Mutating an antibody Fv against a DUF2147 domain-containing protein from Hyphomicrobiales

Target sequence: MVWKILSSLIFAGALVTPAFSQTQLMPLAQQAVGVWADENGDSNIKIAPCGQALCGSVVWLKAPTDDAGRPKTDVKNPDKTLRNRPVLGLKIIAGLKFDADNASLKGKVYNADDGKVYDLYLRPAGRTMEVEGCLLQILCDTQTWTRVR

Starting Fv, with the heavy and light chains each numbered sequentially: VH: EVQLQESGPSLVKPSQTLSLTCSVTGDSITDDSWSWIRKFPGNKLEYMGYIAYNGETGYHPSLKSRISITRDTSKNQYYLQLNSVTTEDTATYYCARDQGAYWGQGTSVTVSS VL: DIVLTQSPATLSVTPGDSVSLSCRASQSILSQLHWYQQKSHESPRLLIKYVSVLESGIPSRFSGSGSGTDFTLSINSVETEDFGMYFCQQRPNRQITFGGGTKLEIK

Backbone model:
């Protein structure tokens, strides 16, 4: 049920999740814009404005091809007609807007590794971002993403 | 306004099955996810499991072999069944919305010969 | 499994005092730390979510701080209705766990 389908490696990162402070003068939306490496370094996600929200797309994959040298595709999608679309370039994050109740940006994320859509909460903190994904409102998992640019 | 009320026996014998009901009013149980949480003597809290708004369930690993959470959407109720109870299952049992956003009144259950 | 250790186990104070309750996690839980209050003969209620966000209807004398492994619930000028048990909770990558609680009691 988790972001960490590929993760069997345990690396002890000394990550500090800063509380939001008055020295954080930028809105959370502005802080979240950029390119972020996921916790395991398997992908980079670009977060950018899309209409009145933020969206996110896969802009880099560590392993962009399958064993046959073909681009990785969205093979786990429950809609069989979408399974041949490439993962690289895929818009996976949508509808990110400020949510005071959770001290975060809130939106949706599609996880190509399991074909499921999660509720997404982003809490940027400078060079890192806490990324929380929840399935069924109650099954939540967290990652730390690191800013690439 | 959402309200949760636990009901069931206050005394259960060892090796029997504990069956509890959570009655929900003020909202549909298909709009949220719902939990069972218990408090042991000595104020220790344990999260037991959930039933999600689509009917899927998940359980604490230590209970997985003997716990079942079910629901009846027509009655707006969800249920806890705990098989093969021992005196170590003596606790106050709470139903709760989500992961503890709102709690029922609680029902005290003693497992004793 | 992530263990939450609350200290002190009991804290005796006079109304009007300001107090801090500690919750320590056995490994980093980022900002995934929530606080509950349970008064005598009542159900637990959510006070604070995500370290520092007060639940609707909770008095502003309650506040939360911390990150990673060390977290604090603060009550500025304790009132008589504040006595009772306080529990921390984390939402793990694996399973939800609670701290052992701190009893706040009148001196």
């Amino acid at each position: 049920m988790v972001w960490k389908i590929l993760s069997s490696l345990i690396f002890a990162g000394a990550l500090v999740t800063p509380a939001f402070s008055q020295t954080q003068l930028m809105p959370l939306a502005q802080q979240a814009v950029g390119v972020w490496a996921d916790e395991n370094g398997d992908s980079n996600i670009k977060i950018a404005p899309c209409g009145q929200a933020l969206c996110g797309s896969v802009v880099w994959l560590k392993a962009p091809t399958d064993d046959a040298g073909r681009p990785k595709t969205d093979v786990k999608n429950p809609d069989k007609t979408l399974r041949n679309r490439p993962v690289l370039g895929l818009k996976i994050i949508a509808g990110l807007k400020f949510d005071a109740d959770n001290a975060s940006l809130k939106g949706k994320v599609y996880n190509a590794d399991d074909g499921k859509v999660y509720d997404l909460y982003l809490r940027p903190a400078g060079r890192t971002m806490e990324v929380e994904g929840c399935l069924l409102q109650i099954l939540c998992d967290t990652q730390t993403w690191t800013r690439v640019r | 306004e959402v309200q949760l009320q636990e009901s069931g026996p206050s005394l259960v014998k060892p090796s029997q099955t504990l069956s509890l009901t959570c009655s929900v009013t003020g909202d549909s149980i298909t709009d949220d996810s719902w939990s069972w949480i218990r408090k042991f003597p000595g104020n220790k809290l344990e999260y037991m499991g959930y039933i999600a708004y689509n009917g899927e369930t998940g359980y604490h690993p230590s209970l997985k072999s003997r716990i079942s959470i079910t629901r009846d959407t027509s009655k707006n109720q969800y249920y806890l069944q705990l098989n093969s109870v021992t005196t170590e299952d003596t606790a106050t049992y709470y139903c709760a919305r989500d992961q503890g956003a709102y709690w029922g009144q609680g029902t005290s259950v003693t497992v004793s010969s | 499994d992530i263990v939450l250790t609350q200290s002190p186990a009991t804290l005796s104070v006079t109304p009007g005092d300001s107090v801090s309750l500690s919750c320590r996690a056995s490994q980093s839980i980022l900002s995934q730390l929530h606080w509950y209050q349970q008064k005598s003969h009542e159900s637990p209620r959510l006070l604070i979510k995500y370290v520092s966000v007060l639940e609707s209807g909770i008095p502003s004398r309650f506040s939360g701080s911390g990150s990673g492994t060390d977290f604090t619930l603060s009550i500025n000028s304790v009132e008589t209705e504040d006595f009772g048990m306080y529990f921390c909770q984390q939402r793990p990558n694996r399973q939800i766990t609670f701290g052992g609680g701190t009893k706040l009691e009148i001196k």

All structures and effects described here were computed, and none was measured in an experiment.

Step 1. Heavy D98G replaced an aspartate that grazed target Gln137 and Ile138, and light L30Y a leucine resting against target Glu130. The predicted effect was positive, and the pair entered the running best. The pose shifted: Tyr30 hydrogen-bonded to target Glu39 and lay against Thr142 and Gln143, while light Asn93 and Arg94 gained hydrogen bonds and light Lys49 lost its salt bridge to target Asp101. Tyrosine's longer reach may have helped, although Gly98 could share the credit.

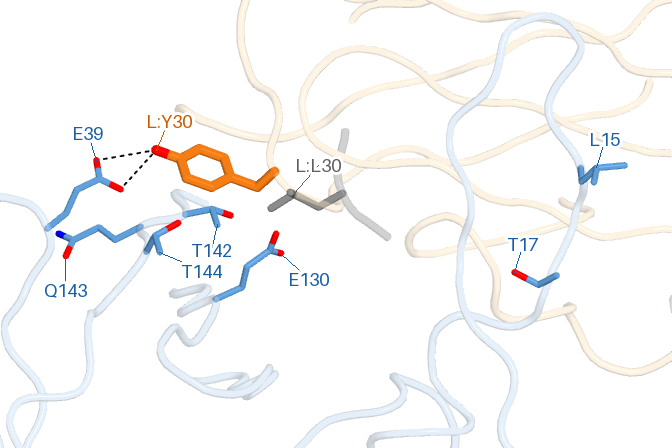
Light L30Y near target Glu39, Glu130, Thr142 and Gln143, with the old side chain gray, the new one orange and target residues blue. Each close-up shows one of several predicted models, with close polar atoms joined by dashes; some don't hold up in repeat predictions, and the text doesn't count them.

Step 2. Heavy Y53S removed a ring lying against target Leu136 and Gln137. Light R94L removed an arginine that hydrogen-bonded to target Tyr118 and Cys140, contacted Leu139 and formed a salt bridge with Asp141. The modelled interface deteriorated, and both were dropped. Ser53 hydrogen-bonded to Gln137, but Leu94 only brushed Leu139. Lost packing and lost polar bonds probably outweighed that gain.

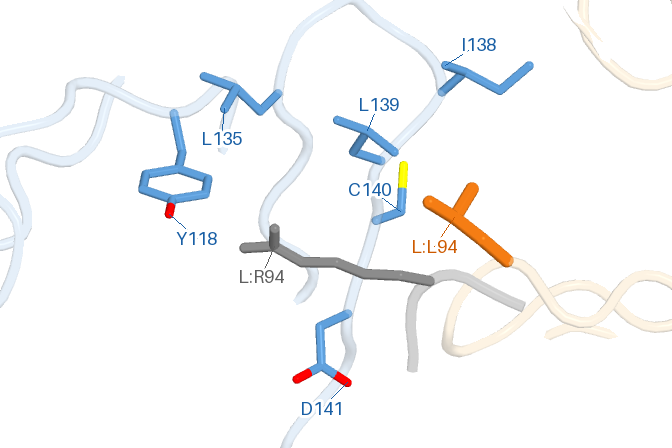
Light R94L beside target Tyr118, Leu139, Cys140 and Asp141.

Step 3. Heavy Q99Y changed a glutamine that lay against target Ile138 and hydrogen-bonded to its backbone, while light R94F changed the same arginine as before. The ranking was essentially unchanged, so the running best stood. Tyr99 hardly reached Ile138, whereas Phe94 settled against target Tyr118, Leu139, Cys140 and Asp141 and kept the backbone bond to Cys140. A loss at one site may have cancelled a gain at the other.

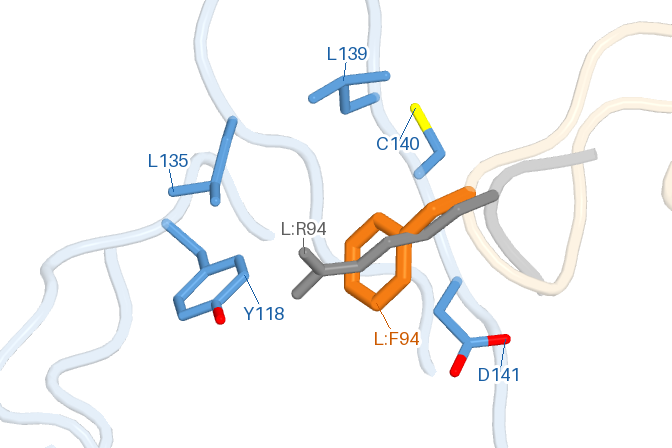
Light R94F among target Tyr118, Leu139, Cys140 and Asp141.

Step 4. Light Y30G stripped away the side chain that contacted target Glu39, Thr142 and Gln143. This was predicted to diminish binding, and Tyr30 stayed. Glycine made only a glancing contact with target Glu130, and light Gln32 and Asn93 lost hydrogen bonds to target Thr142 and Cys140. The tyrosine therefore seemed to support its neighbours' contacts as well as making its own.

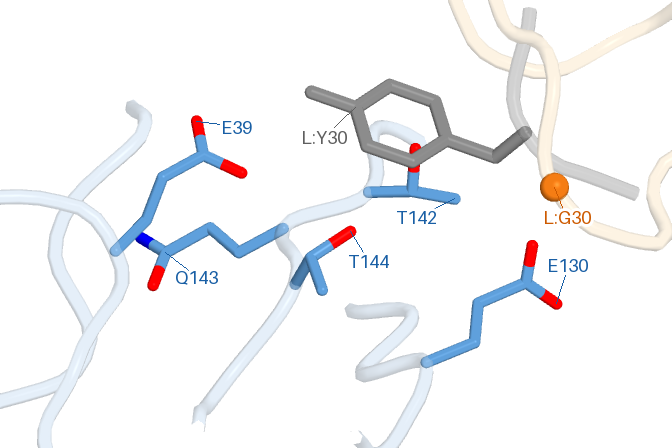
Light Y30G with target Glu39, Glu130, Thr142 and Gln143.

Step 5. Light Y50N replaced a tyrosine that sat against target Asn102, Arg123 and Glu132 and hydrogen-bonded to Glu132. The predicted effect was neutral, and the mutation was not kept. Asn50 leaned on Arg123 and hydrogen-bonded to it, while light Gln32 lost its bond to target Thr142. A smaller, uncharged polar residue could apparently stand in for the ring here.

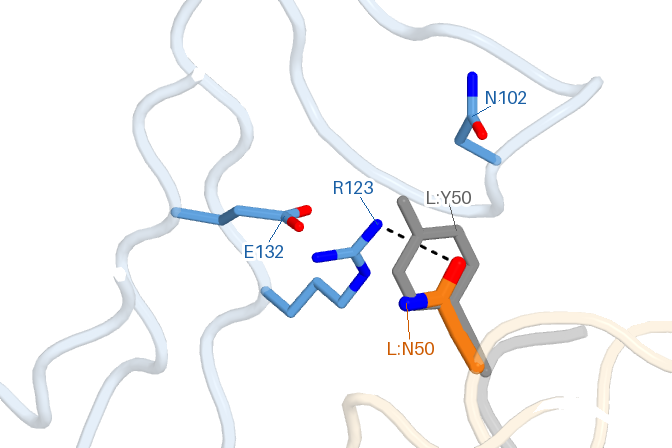
Light Y50N facing target Asn102, Arg123 and Glu132.

Step 6. Light P92K exchanged a proline that only skimmed target Cys140 and Thr142. The design ranked better and became the running best. Lys92 formed a salt bridge with target Asp141, and light Arg94 gave up its contacts with that aspartate. Because the bridge had merely changed hands, the benefit may have come from better charge geometry or from freeing the loop of proline's constraint.

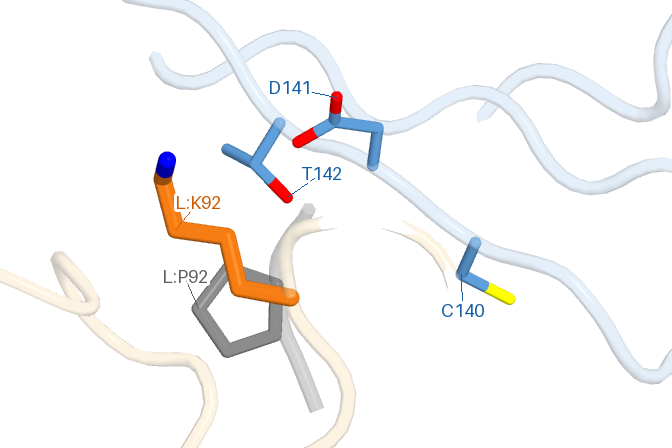
Light P92K next to target Cys140, Asp141 and Thr142.

Step 7. Heavy Q99M altered the glutamine bonded to the backbone of target Ile138, and light R94S the arginine contacting target Tyr118, Leu139 and Cys140. Together they had a negative predicted effect and were discarded. Met99 still lay against Ile138 but lacked the hydrogen bond, and Ser94 retained only the backbone bond to Cys140. New bonds from light Gln32 and Lys92 apparently did not compensate.

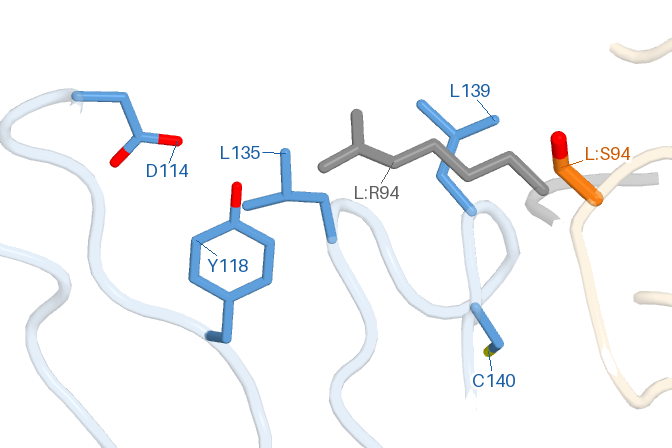
Light R94S near target Tyr118, Leu139 and Cys140.

Step 8. Heavy Y53F took the hydroxyl off the ring against target Leu136 and Gln137, and light I96V shortened a residue at the fringe of target Ile138. The variant ranked far worse and was set aside. Phe53 kept the same partners, while Val96 had no lasting contact. Light Lys92 lost the Asp141 salt bridge to Arg94, and light Asn93 and Arg94 lost bonds to target Asp141 and Tyr118. This suggests a disturbed light CDR3 loop, though the contacts do not readily explain so large a drop.

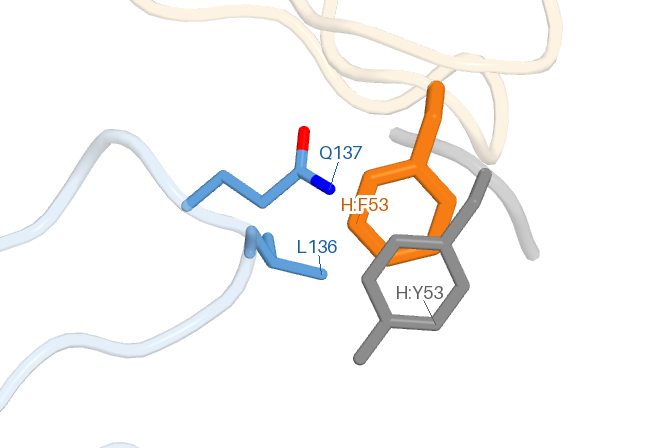
Heavy Y53F against target Leu136 and Gln137.

Step 9. Heavy D31Q changed a residue in marginal contact with target Gln137. Light Y50D changed the tyrosine that touched target Asn102 and now hydrogen-bonded to both Arg123 and Glu132. The modelled interface deteriorated sharply, and neither was retained. Gln31 remained peripheral. Asp50 formed a salt bridge with Arg123 but sat close to the like-charged Glu132, even as light Arg91 bridged to that glutamate. Since the similarly sized asparagine had been tolerated, repulsion is a plausible cause.

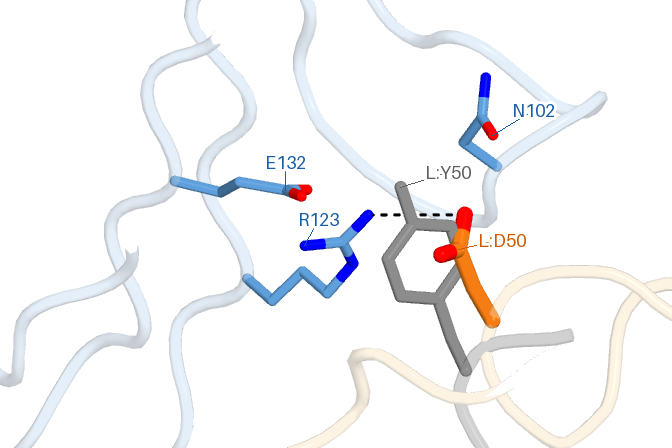
Light Y50D with target Asn102, Arg123 and Glu132.

Step 10. Heavy G58L added a side chain to a CDR2 glycine that had no persistent contact with the target. The predicted effect was strongly negative, so Gly58 remained. The variant could not be placed reliably on the target, leaving no new contacts to interpret. Leucine may have crowded its surroundings or disfavored a backbone shape that glycine allowed.

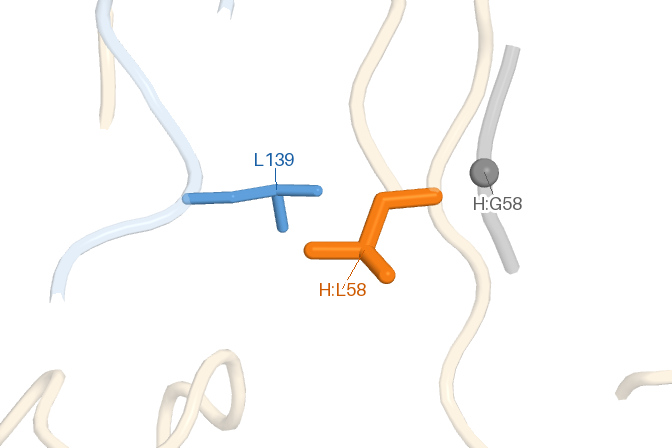
Heavy G58L near target Leu139, with the variant overlaid on the earlier design's pose.

Step 11. Light Y50K replaced the tyrosine spanning target Asn102, Arg123 and Glu132, and light V53I enlarged a valine touching target Ala103. The pair was predicted to diminish binding greatly and was rejected. Lys50 formed a salt bridge with Glu132, and Ile53 reached Asn102 as well as Ala103. However, light Lys92, Asn93 and Arg94 lost bonds to target Asp141 and Tyr118. Satisfying one charge of the Arg123 and Glu132 pair may have pulled the light chain out of position, although Ile53 could also have contributed.

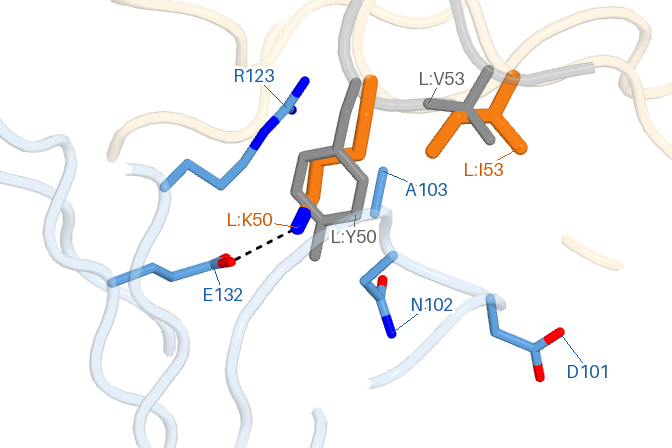
Light Y50K and V53I beside target Asn102, Ala103, Arg123 and Glu132.

Step 12. Heavy D32A removed a charge at the edge of target Gln137, and light R94F again replaced the arginine contacting target Tyr118, Leu139 and Cys140. The modelled interface improved, and both joined the running best. Ala32 stayed peripheral, but neighbouring heavy Ser33 gained a backbone hydrogen bond to Gln137, and light Gln32 bonded to target Glu132. Phe94 nestled against Tyr118, Leu139, Cys140 and Asp141. Unlike in step 3, heavy Gln99 was intact and light Lys92 supplied the salt bridge, which may have let the ring pay off, though Ala32's share is unknown.

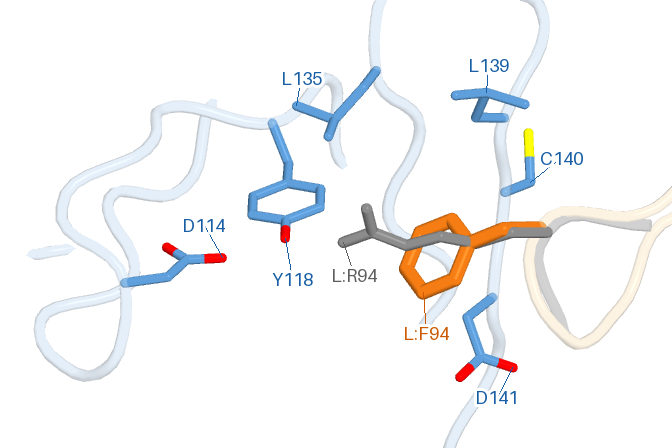
Light R94F alongside target Tyr118, Leu139, Cys140 and Asp141.

Step 13. Heavy E56P replaced a glutamate resting on target Leu136, and light N93T an asparagine whose backbone hydrogen-bonded to target Cys140 and Asp141. The result ranked far worse, leaving the running best unchanged. Both new residues made only faint contact, and heavy Ser33 and Tyr50 lost interactions with target Gln137 and Leu136. Proline and the branched threonine both restrict backbone shape, so either could have distorted its loop.

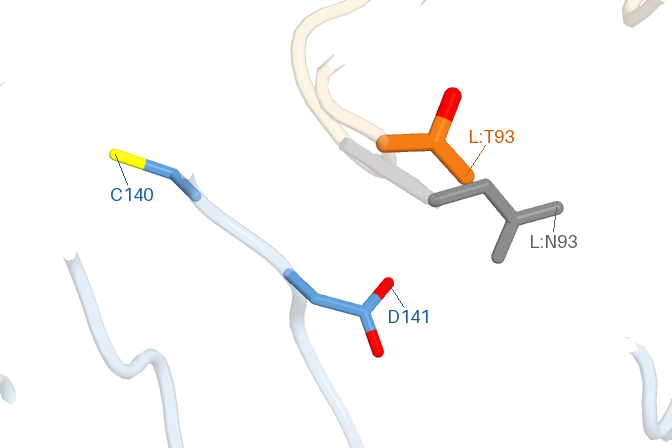
Light N93T by target Cys140 and Asp141, with the old binder overlaid on the new pose.

Step 14. Light Y30Q replaced the tyrosine that now contacted target Glu39, Glu130 and the stretch from Thr142 to Thr144. Light S31H replaced a serine bonded to Glu130 through both backbone and side chain. The predicted effect was negative, and neither was carried forward. Gln30 hydrogen-bonded to Thr142 and Thr144 but missed Glu39, while His31 leaned on Glu130 and kept only the backbone bond. The new polar contacts probably could not replace the broad ring and the serine hydroxyl.

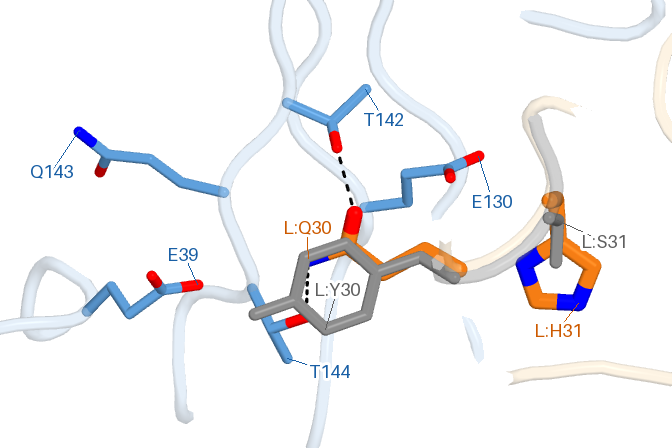
Light Y30Q and S31H with target Glu39, Glu130, Thr142, Gln143 and Thr144.

Step 15. Light F94D exchanged the ring seated against target Tyr118, Leu139, Cys140 and Asp141 for an acid. This mutation ranked worse, so Phe94 was kept. Asp94 held no stable contact, and heavy Ser33, heavy Tyr50 and light Gln32 also lost interactions. A short, negative side chain was likely a poor match for a largely nonpolar patch bordered by Asp141.

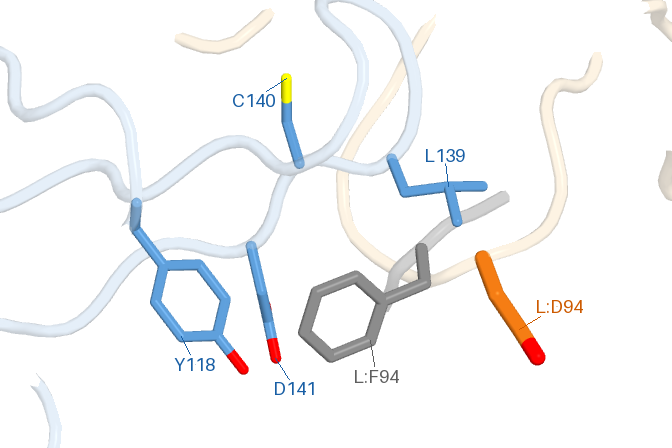
Light F94D near target Tyr118, Leu139, Cys140 and Asp141.

Step 16. Heavy S33Y enlarged a serine that hydrogen-bonded to the backbone of target Leu136, bonded to Gln137 through its own backbone and touched Ile138. Predicted binding diminished steeply, and the serine stayed. Tyr33 lay against Gln137 and Ile138 without those bonds, heavy Gln99 lost its hold on Ile138, and heavy Tyr50 parted from Leu136. The ring probably wedged this target segment away from the heavy chain.

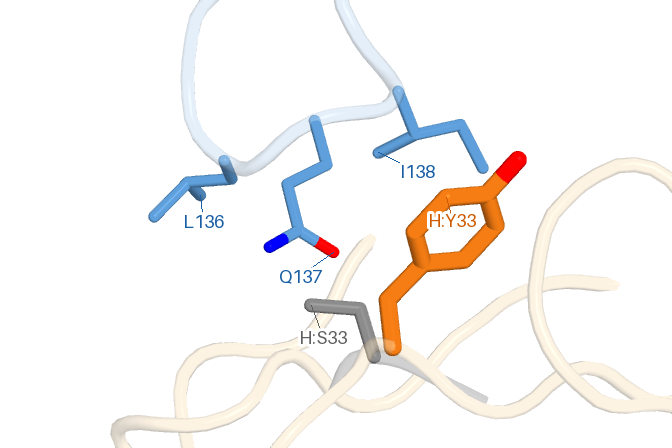
Heavy S33Y at target Leu136, Gln137 and Ile138, with the old binder overlaid on the new pose.

Step 17. Heavy S33Q lengthened the same serine beside target Leu136, Gln137 and Ile138, and light Q95I replaced a glutamine that lightly touched target Cys140. The variant ranked far worse and was not adopted. Its placement on the target was too uncertain to assign contacts. Crowding at heavy position 33 would agree with step 16, but Ile95 may also have been responsible.

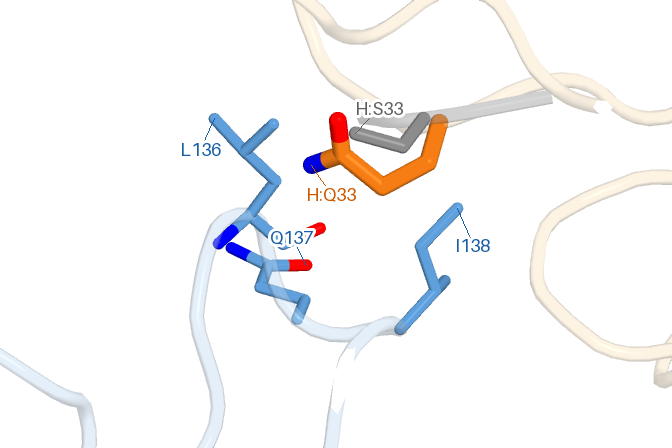
Heavy S33Q beside target Leu136, Gln137 and Ile138.

The best design overall came from step 12 and carried heavy D32A and D98G with light L30Y, P92K and R94F. It ranked far better than the start, and its interface was predicted with confidence.

Final sequence: VH: EVQLQESGPSLVKPSQTLSLTCSVTGDSITDASWSWIRKFPGNKLEYMGYIAYNGETGYHPSLKSRISITRDTSKNQYYLQLNSVTTEDTATYYCARGQGAYWGQGTSVTVSS VL: DIVLTQSPATLSVTPGDSVSLSCRASQSIYSQLHWYQQKSHESPRLLIKYVSVLESGIPSRFSGSGSGTDFTLSINSVETEDFGMYFCQQRKNFQITFGGGTKLEIK

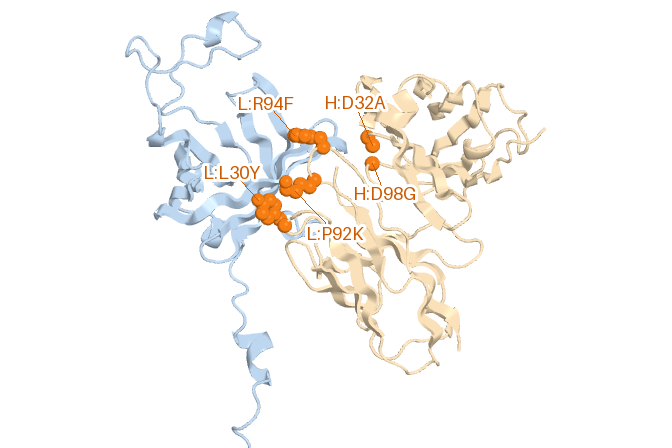
The whole final complex, with the target pale blue, the binder pale orange and side chains that differ from the start as orange spheres.

Against this target, the predictions favor a heavy chain that fits closely around Leu136 to Leu139. A small serine at heavy 33 and a glutamine at heavy 99 hydrogen-bonded to the target backbone there, while heavy Tyr50, Ala52, Tyr53 and Glu56 provided packing. Bulk at heavy 33 or 58 is best avoided. Variants altering heavy 53, 56 or 99 never improved, although each carried a second mutation.

On the light chain, the predictions favor a tyrosine at 30 reaching target Glu39 and covering Thr142 to Thr144, with Ser31 and Gln32 offering hydrogen bonds to target Glu130, Glu132 and Thr142. Light 50 faces the opposite charges of target Arg123 and Glu132 and appears to suit an uncharged polar residue such as tyrosine or asparagine; variants with either charge there fared badly. In light CDR3, the favored arrangement is a lysine at 92 for target Asp141, an asparagine at 93 with its backbone bonded to Cys140 and Asp141, and a large residue at 94, best seen with phenylalanine, against Tyr118 and Leu139. The predictions argue against short or acidic side chains at 94, and against gaining a new salt bridge at the expense of these established contacts.